Design review: a minibinder against a DUF192 domain-containing protein

The target is a DUF192 domain-containing protein from unclassified Halobacteriales.

Target sequence: MEIVHQESGEPLATTVEIADTRLARARGLMFRQSIPDDDALVLSYDGQSTRRLHMLFVPFDIDAIWLADGVVQATKRLPAWIGHGRAVADTVVELPVGAADGVEPGDHVRLAQTGQSRSSHVQ

Starting binder, 67 residues: LLEELKAIKAELLRQAAVVAEEGFSLVDNGDETPEKLDRVKQKQKVIMLKVWPVNKQIAEVEAELNQ

Nothing here was tested at the bench: the structures are computed, and every effect on binding is a model's prediction.

The first candidate carries the mutation K41F, near the start of the binder's second helix. When it is introduced into the template, binding to the target is predicted to weaken, so K41 stays. In the template, the long side chain of K41 lies against the target's W81. With F41 the model no longer places this part of the interface with confidence, so there is no new contact to read. A likely reason is that phenylalanine, though large, lacks lysine's long, flexible, charged chain and does not replace its cover over W81.

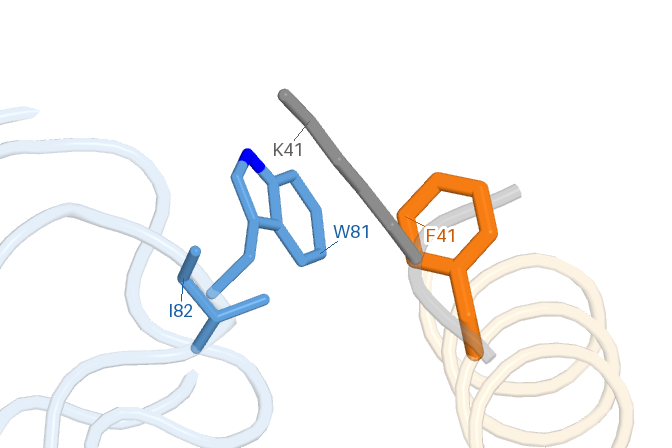
Close-up of K41F, with the old side chain in gray, the new one in orange and the target's W81 and I82 in blue. Dashes in these pictures mark polar contacts in a single prediction; only those that persist from model to model count as bonds in the text.

The next candidate is G23F, in the first helix of the binder. Computed verdict: a much improved binder, and F23 enters the template. G23 has no side chain and makes no steady contact with the target. F23 reaches three target residues, L56, I82 and H84. The probable gain is a large aromatic surface set against a mostly hydrophobic patch that the template had left uncovered.

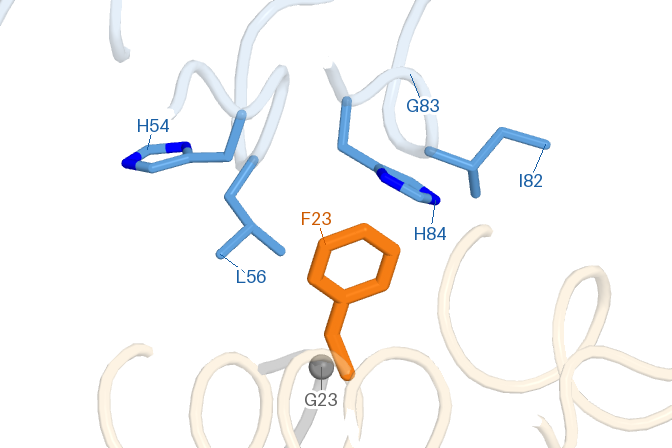
Close-up of G23F beside the target's H54, L56, I82, G83 and H84.

I47S follows, in the second helix. For binding to the target, this mutation is predicted to be detrimental, and the template keeps I47. The isoleucine rests against the target's F57, while the serine that replaces it makes only marginal contact there. Serine is smaller and more polar, so it probably offers less to an aromatic ring.

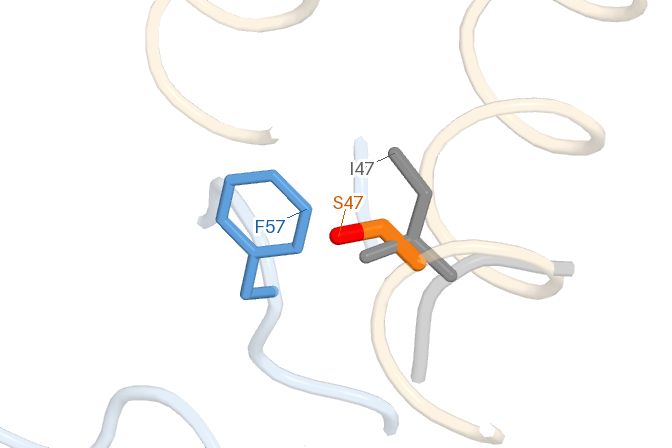
Close-up of I47S facing the target's F57.

A further change is made to the binder at position 41, this time K41G. The expected outcome for binding is a decline, and K41 is retained again. Where lysine covers the target's W81, glycine leaves only faint contact with W81 and I82. With no side chain, glycine cannot supply that cover. Together with K41F, this suggests that position 41 needs the lysine chain itself, since neither removing it nor swapping in an aromatic ring serves.

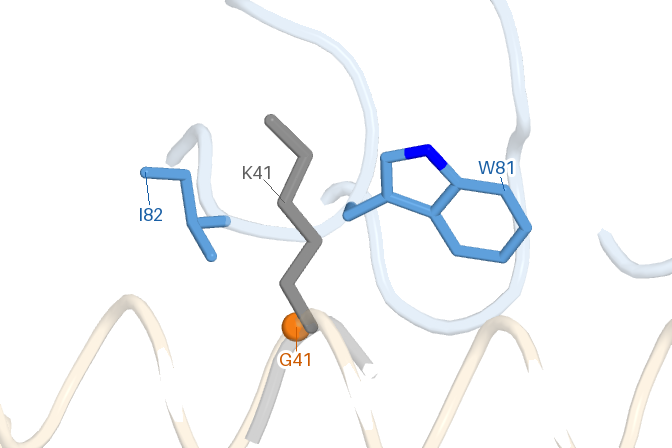
Close-up of K41G near the target's W81 and I82.

Three mutations arrive together in the next candidate: F23G, Q44S and M48A. With all three in the template, predicted binding weakens severely, and none is kept. In the template, F23 covers the target's L56, I82 and H84. Q44 touches L56, F57 and W81, and its side chain hydrogen-bonds to the backbone of F57 and W81. M48 spans F31, F57, P59 and W81. The model gives no confident placement for any of the three replacements. All are smaller, so a broad loss of contact surface is a fair inference, but the shares of Q44S and M48A cannot be separated from that of F23G, which undoes the earlier glycine-to-phenylalanine change.

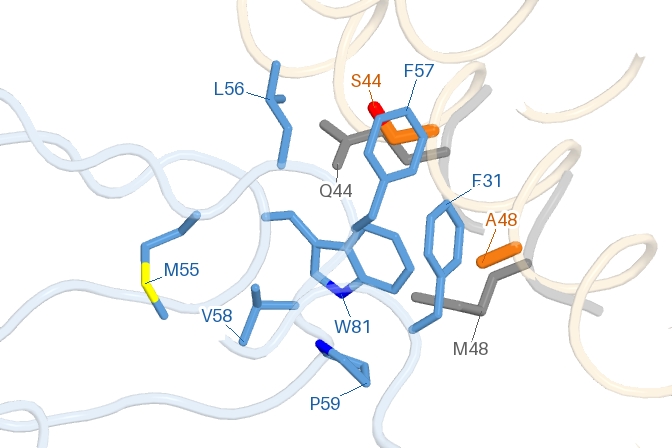
Close-up of Q44S and M48A with the target's F31, M55, L56, F57, V58, P59 and W81.

K45R is a conservative swap in the second helix. Computed verdict: an equivalent binder, with K45 left in place. Lysine and arginine both lie along the target's W81. Both are long and positively charged, which probably explains why the model hardly distinguishes them.

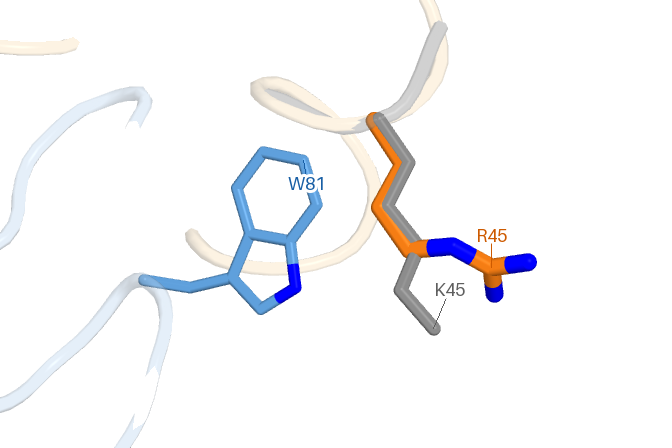
Close-up of K45R against the target's W81.

Position 23 is revisited with F23L. For binding to the target, this mutation is predicted to be strongly detrimental, and F23 remains. The leucine still touches the target's L56 but loses I82 and H84. The binder's A20 picks up a contact with L56, which evidently does not make up the difference. Leucine is hydrophobic too, so greasiness alone seems insufficient here; the larger aromatic ring appears to matter.

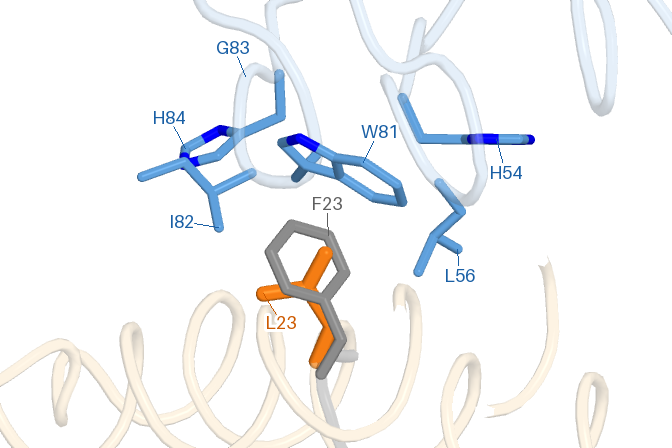
Close-up of F23L with the target's H54, L56, W81, I82, G83 and H84.

Another triple change is made to the binder: D28V, I47V and M48F. The predicted outcome is no real change, and the template stands. D28, in the first helix, forms a salt bridge with the target's R52, which V28 cannot do. V47 keeps the contact with F57, and F48 touches the same four target residues as M48: F31, F57, P59 and W81. Elsewhere, the binder's W52 loses its hydrogen bond to the backbone of F31 and its contact with P59. A near-even result despite these losses hints at compensation within the set, but the contacts do not show where it comes from.

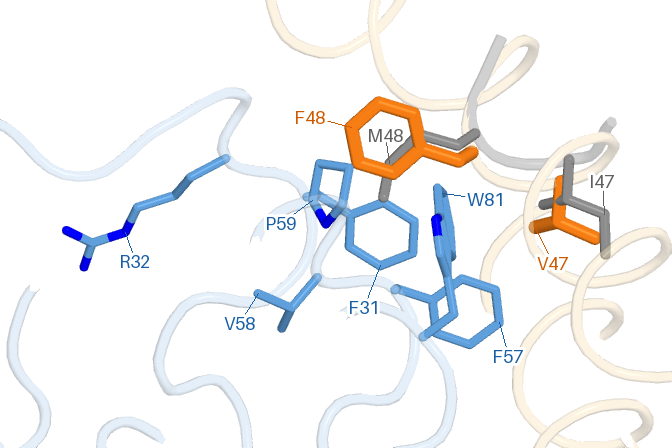
Close-up of M48F and I47V with the target's F31, R32, F57, V58, P59 and W81.

M48N tests a polar side chain at the same position, in the middle of the second helix. When it is introduced into the template, binding to the target is predicted to improve, and N48 is carried forward. The methionine touched F31, F57, P59 and W81 of the target. The asparagine gives up P59, keeps the other three, and adds a side-chain hydrogen bond to the backbone of F57. That polar contact, gained while most of the packing survives, is the likeliest source of the benefit.

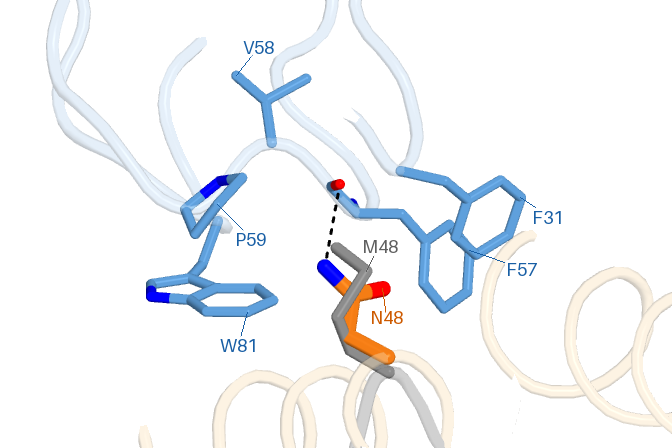
Close-up of M48N among the target's F31, F57, V58, P59 and W81.

E21K reverses a charge in the first helix. Computed verdict: an equivalent binder, and E21 stays. Neither the glutamate nor the lysine makes steady contact with the target. The position seems to point away from the interface, which would explain why even a reversed charge goes almost unnoticed.

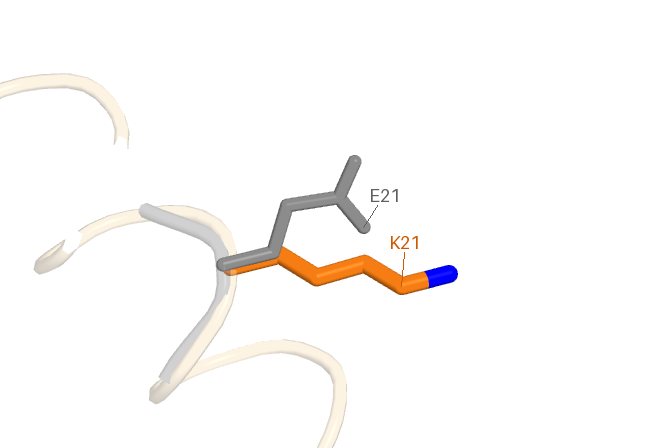
Close-up of E21K, where no target residue lies close enough to be drawn.

The next candidate combines D28L, E32V and K45E. For binding to the target, the set is predicted to be strongly detrimental, and nothing from it is adopted. In the template, D28 pairs with the target's R52, E32 in the loop between the helices hydrogen-bonds to H84 and lies against it, and K45 covers W81. None of the replacements is confidently placed. Two negative charges disappear and one positive charge is reversed, so lost polar and charged contacts probably contribute, though the set cannot say which mutation costs most.

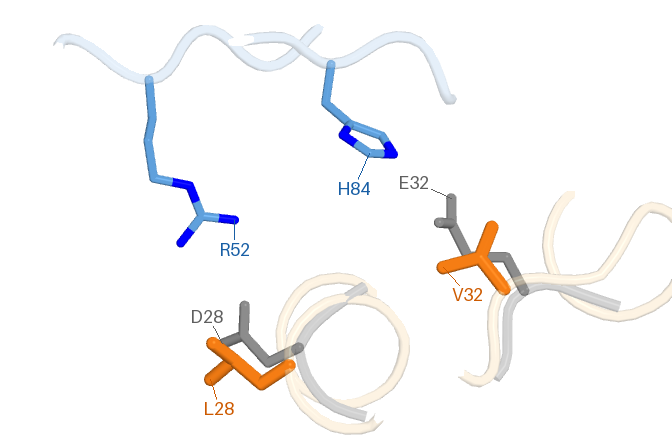
Close-up of D28L and E32V, laid onto the earlier design's pose, with the target's R52 and H84.

A single change is then made to the binder beside F23: F24A. The expected outcome for binding is a large decline, so F24 is kept. The phenylalanine lies against the target's H54 and L56, whereas the alanine makes no steady contact with the target. Alanine is probably just too small to fill the space the ring occupied.

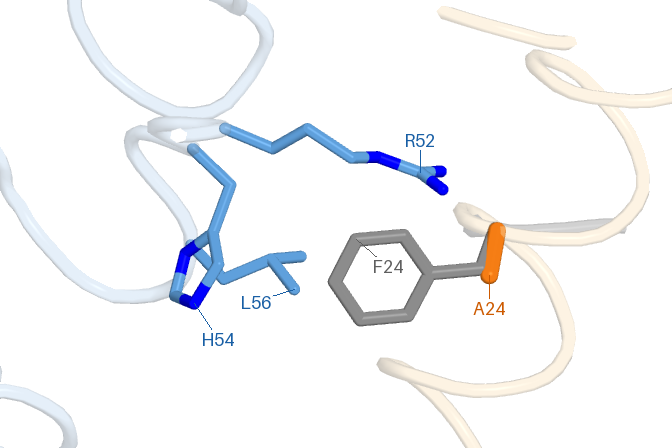
Close-up of F24A with the target's R52, H54 and L56.

I47S returns, now with Q57L and V61A, both toward the far end of the second helix. When the three are introduced into the template, binding to the target is predicted to improve, and all three are carried forward. S47 still touches the target's F57, as I47 did. Positions 57 and 61 make no steady contact with the target before or after. The contacts therefore do not explain the gain. I47S alone was predicted to weaken binding when position 48 was still methionine; the difference may lie in N48, in the two accompanying mutations, or in both.

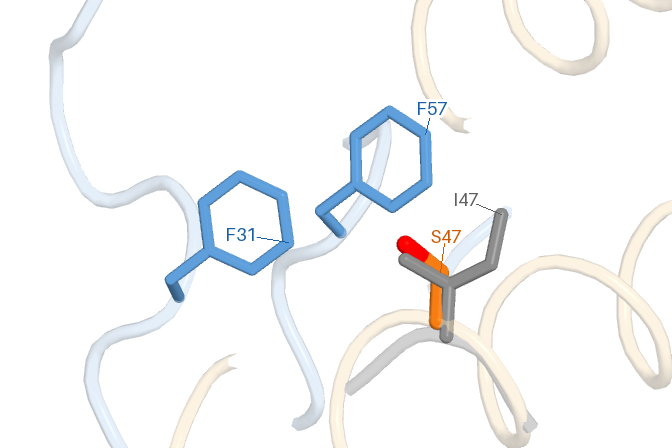
Close-up of I47S with the target's F31 and F57.

F23W places a larger aromatic at position 23. Computed verdict: an impaired binder, and F23 holds its place. In the current template F23 touches the target's L56 and I82. W23 keeps L56 and reaches H84 but loses I82, and the binder's K41 loses its own contact with I82. The bulkier tryptophan probably fits less well beside I82.

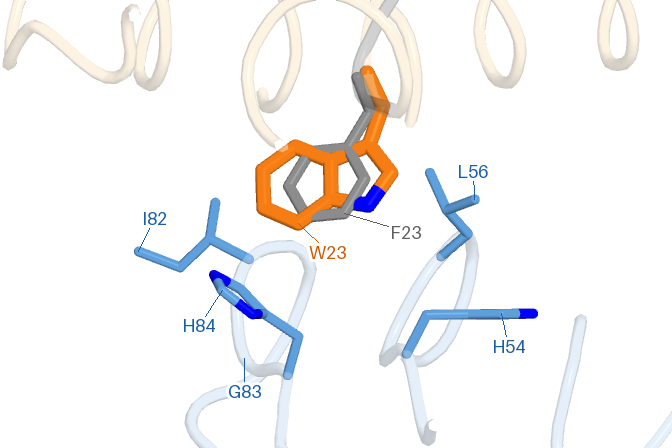
Close-up of F23W with the target's H54, L56, I82, G83 and H84.

V27Q swaps a small hydrophobic residue for a polar one, late in the first helix. For binding to the target, this mutation is predicted to be strongly detrimental, and V27 stays. The valine rests against the target's H84; the glutamine hydrogen-bonds to it instead. Around it, however, F24 loses H54, D28 loses its salt bridge with R52, and E32 loses its hydrogen bond to H84. One new polar contact probably cannot repay the loss of three neighboring ones.

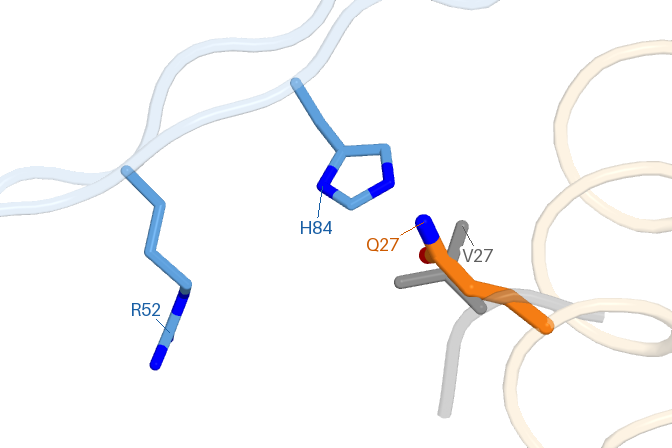
Close-up of V27Q with the target's R52 and H84.

One more change is made to the binder at position 23: F23Y. The predicted outcome for binding is a decline, and F23 is retained. Tyrosine keeps the contacts with the target's L56 and I82 and adds a side-chain hydrogen bond to the backbone of I82 and G83. On contacts alone it should do at least as well as phenylalanine, so they do not explain the result.

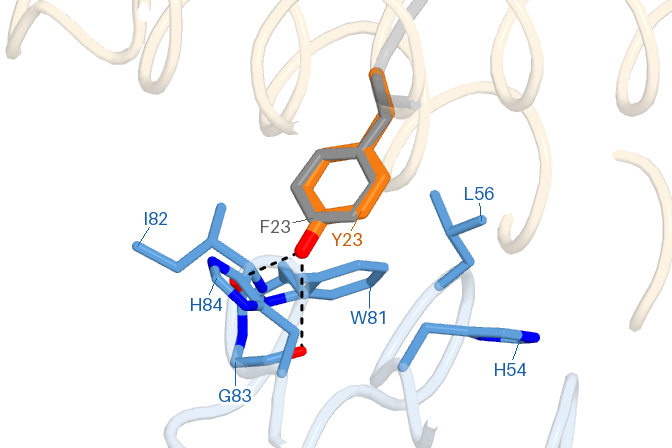
Close-up of F23Y with the target's H54, L56, W81, I82, G83 and H84.

The overall best is therefore the template that came out of the I47S, Q57L and V61A candidate. It differs from the starting binder by G23F, I47S, M48N, Q57L and V61A, and is predicted to bind far better than that start, with a confidently modelled interface.

Final binder: LLEELKAIKAELLRQAAVVAEEFFSLVDNGDETPEKLDRVKQKQKVSNLKVWPVNKLIAEAEAELNQ

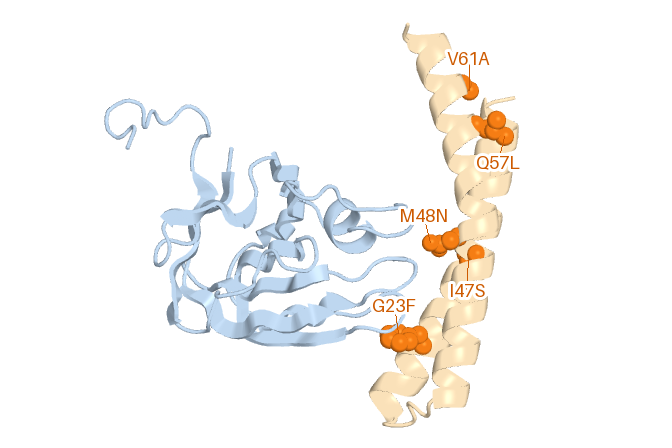
The whole final complex, with the target in pale blue, the binder in pale orange and the side chains that differ from the start as orange spheres.

What this target seems to want is a binder whose two helices cover its exposed aromatic and hydrophobic residues, chiefly F31, L56, F57, W81 and I82, with polar contacts at the edges. On the first helix, the predictions favor phenylalanine at 23: glycine, leucine, tryptophan and tyrosine all fare worse there. They also favor keeping the ring of F24 over H54 and L56, and a small hydrophobic residue at 27, where glutamine disturbs its neighbors.

On the second helix, they favor lysine at 41, and a long, positively charged side chain at 45, where arginine serves as well as lysine. The one candidate with a negative charge at 45 did badly, but it carried two other mutations. At 48, asparagine is favored over methionine because it can bond to the backbone of F57 and still touch the aromatics. Q44 appears to play a similar double role, though it was changed only within a failed set.

Other points stay open. Serine at 47 looks acceptable in the final design but not in the earlier template. D28 and E32 make sensible polar contacts with R52 and H84, yet a set that removed D28 came out even, so the worth of that salt bridge is unsettled. Position 21, away from the interface, tolerates a change of charge. What to avoid, on these predictions, is shrinking the side chains that cover L56 and W81, or trading a well-packed residue for a single new hydrogen bond without checking what its neighbors lose.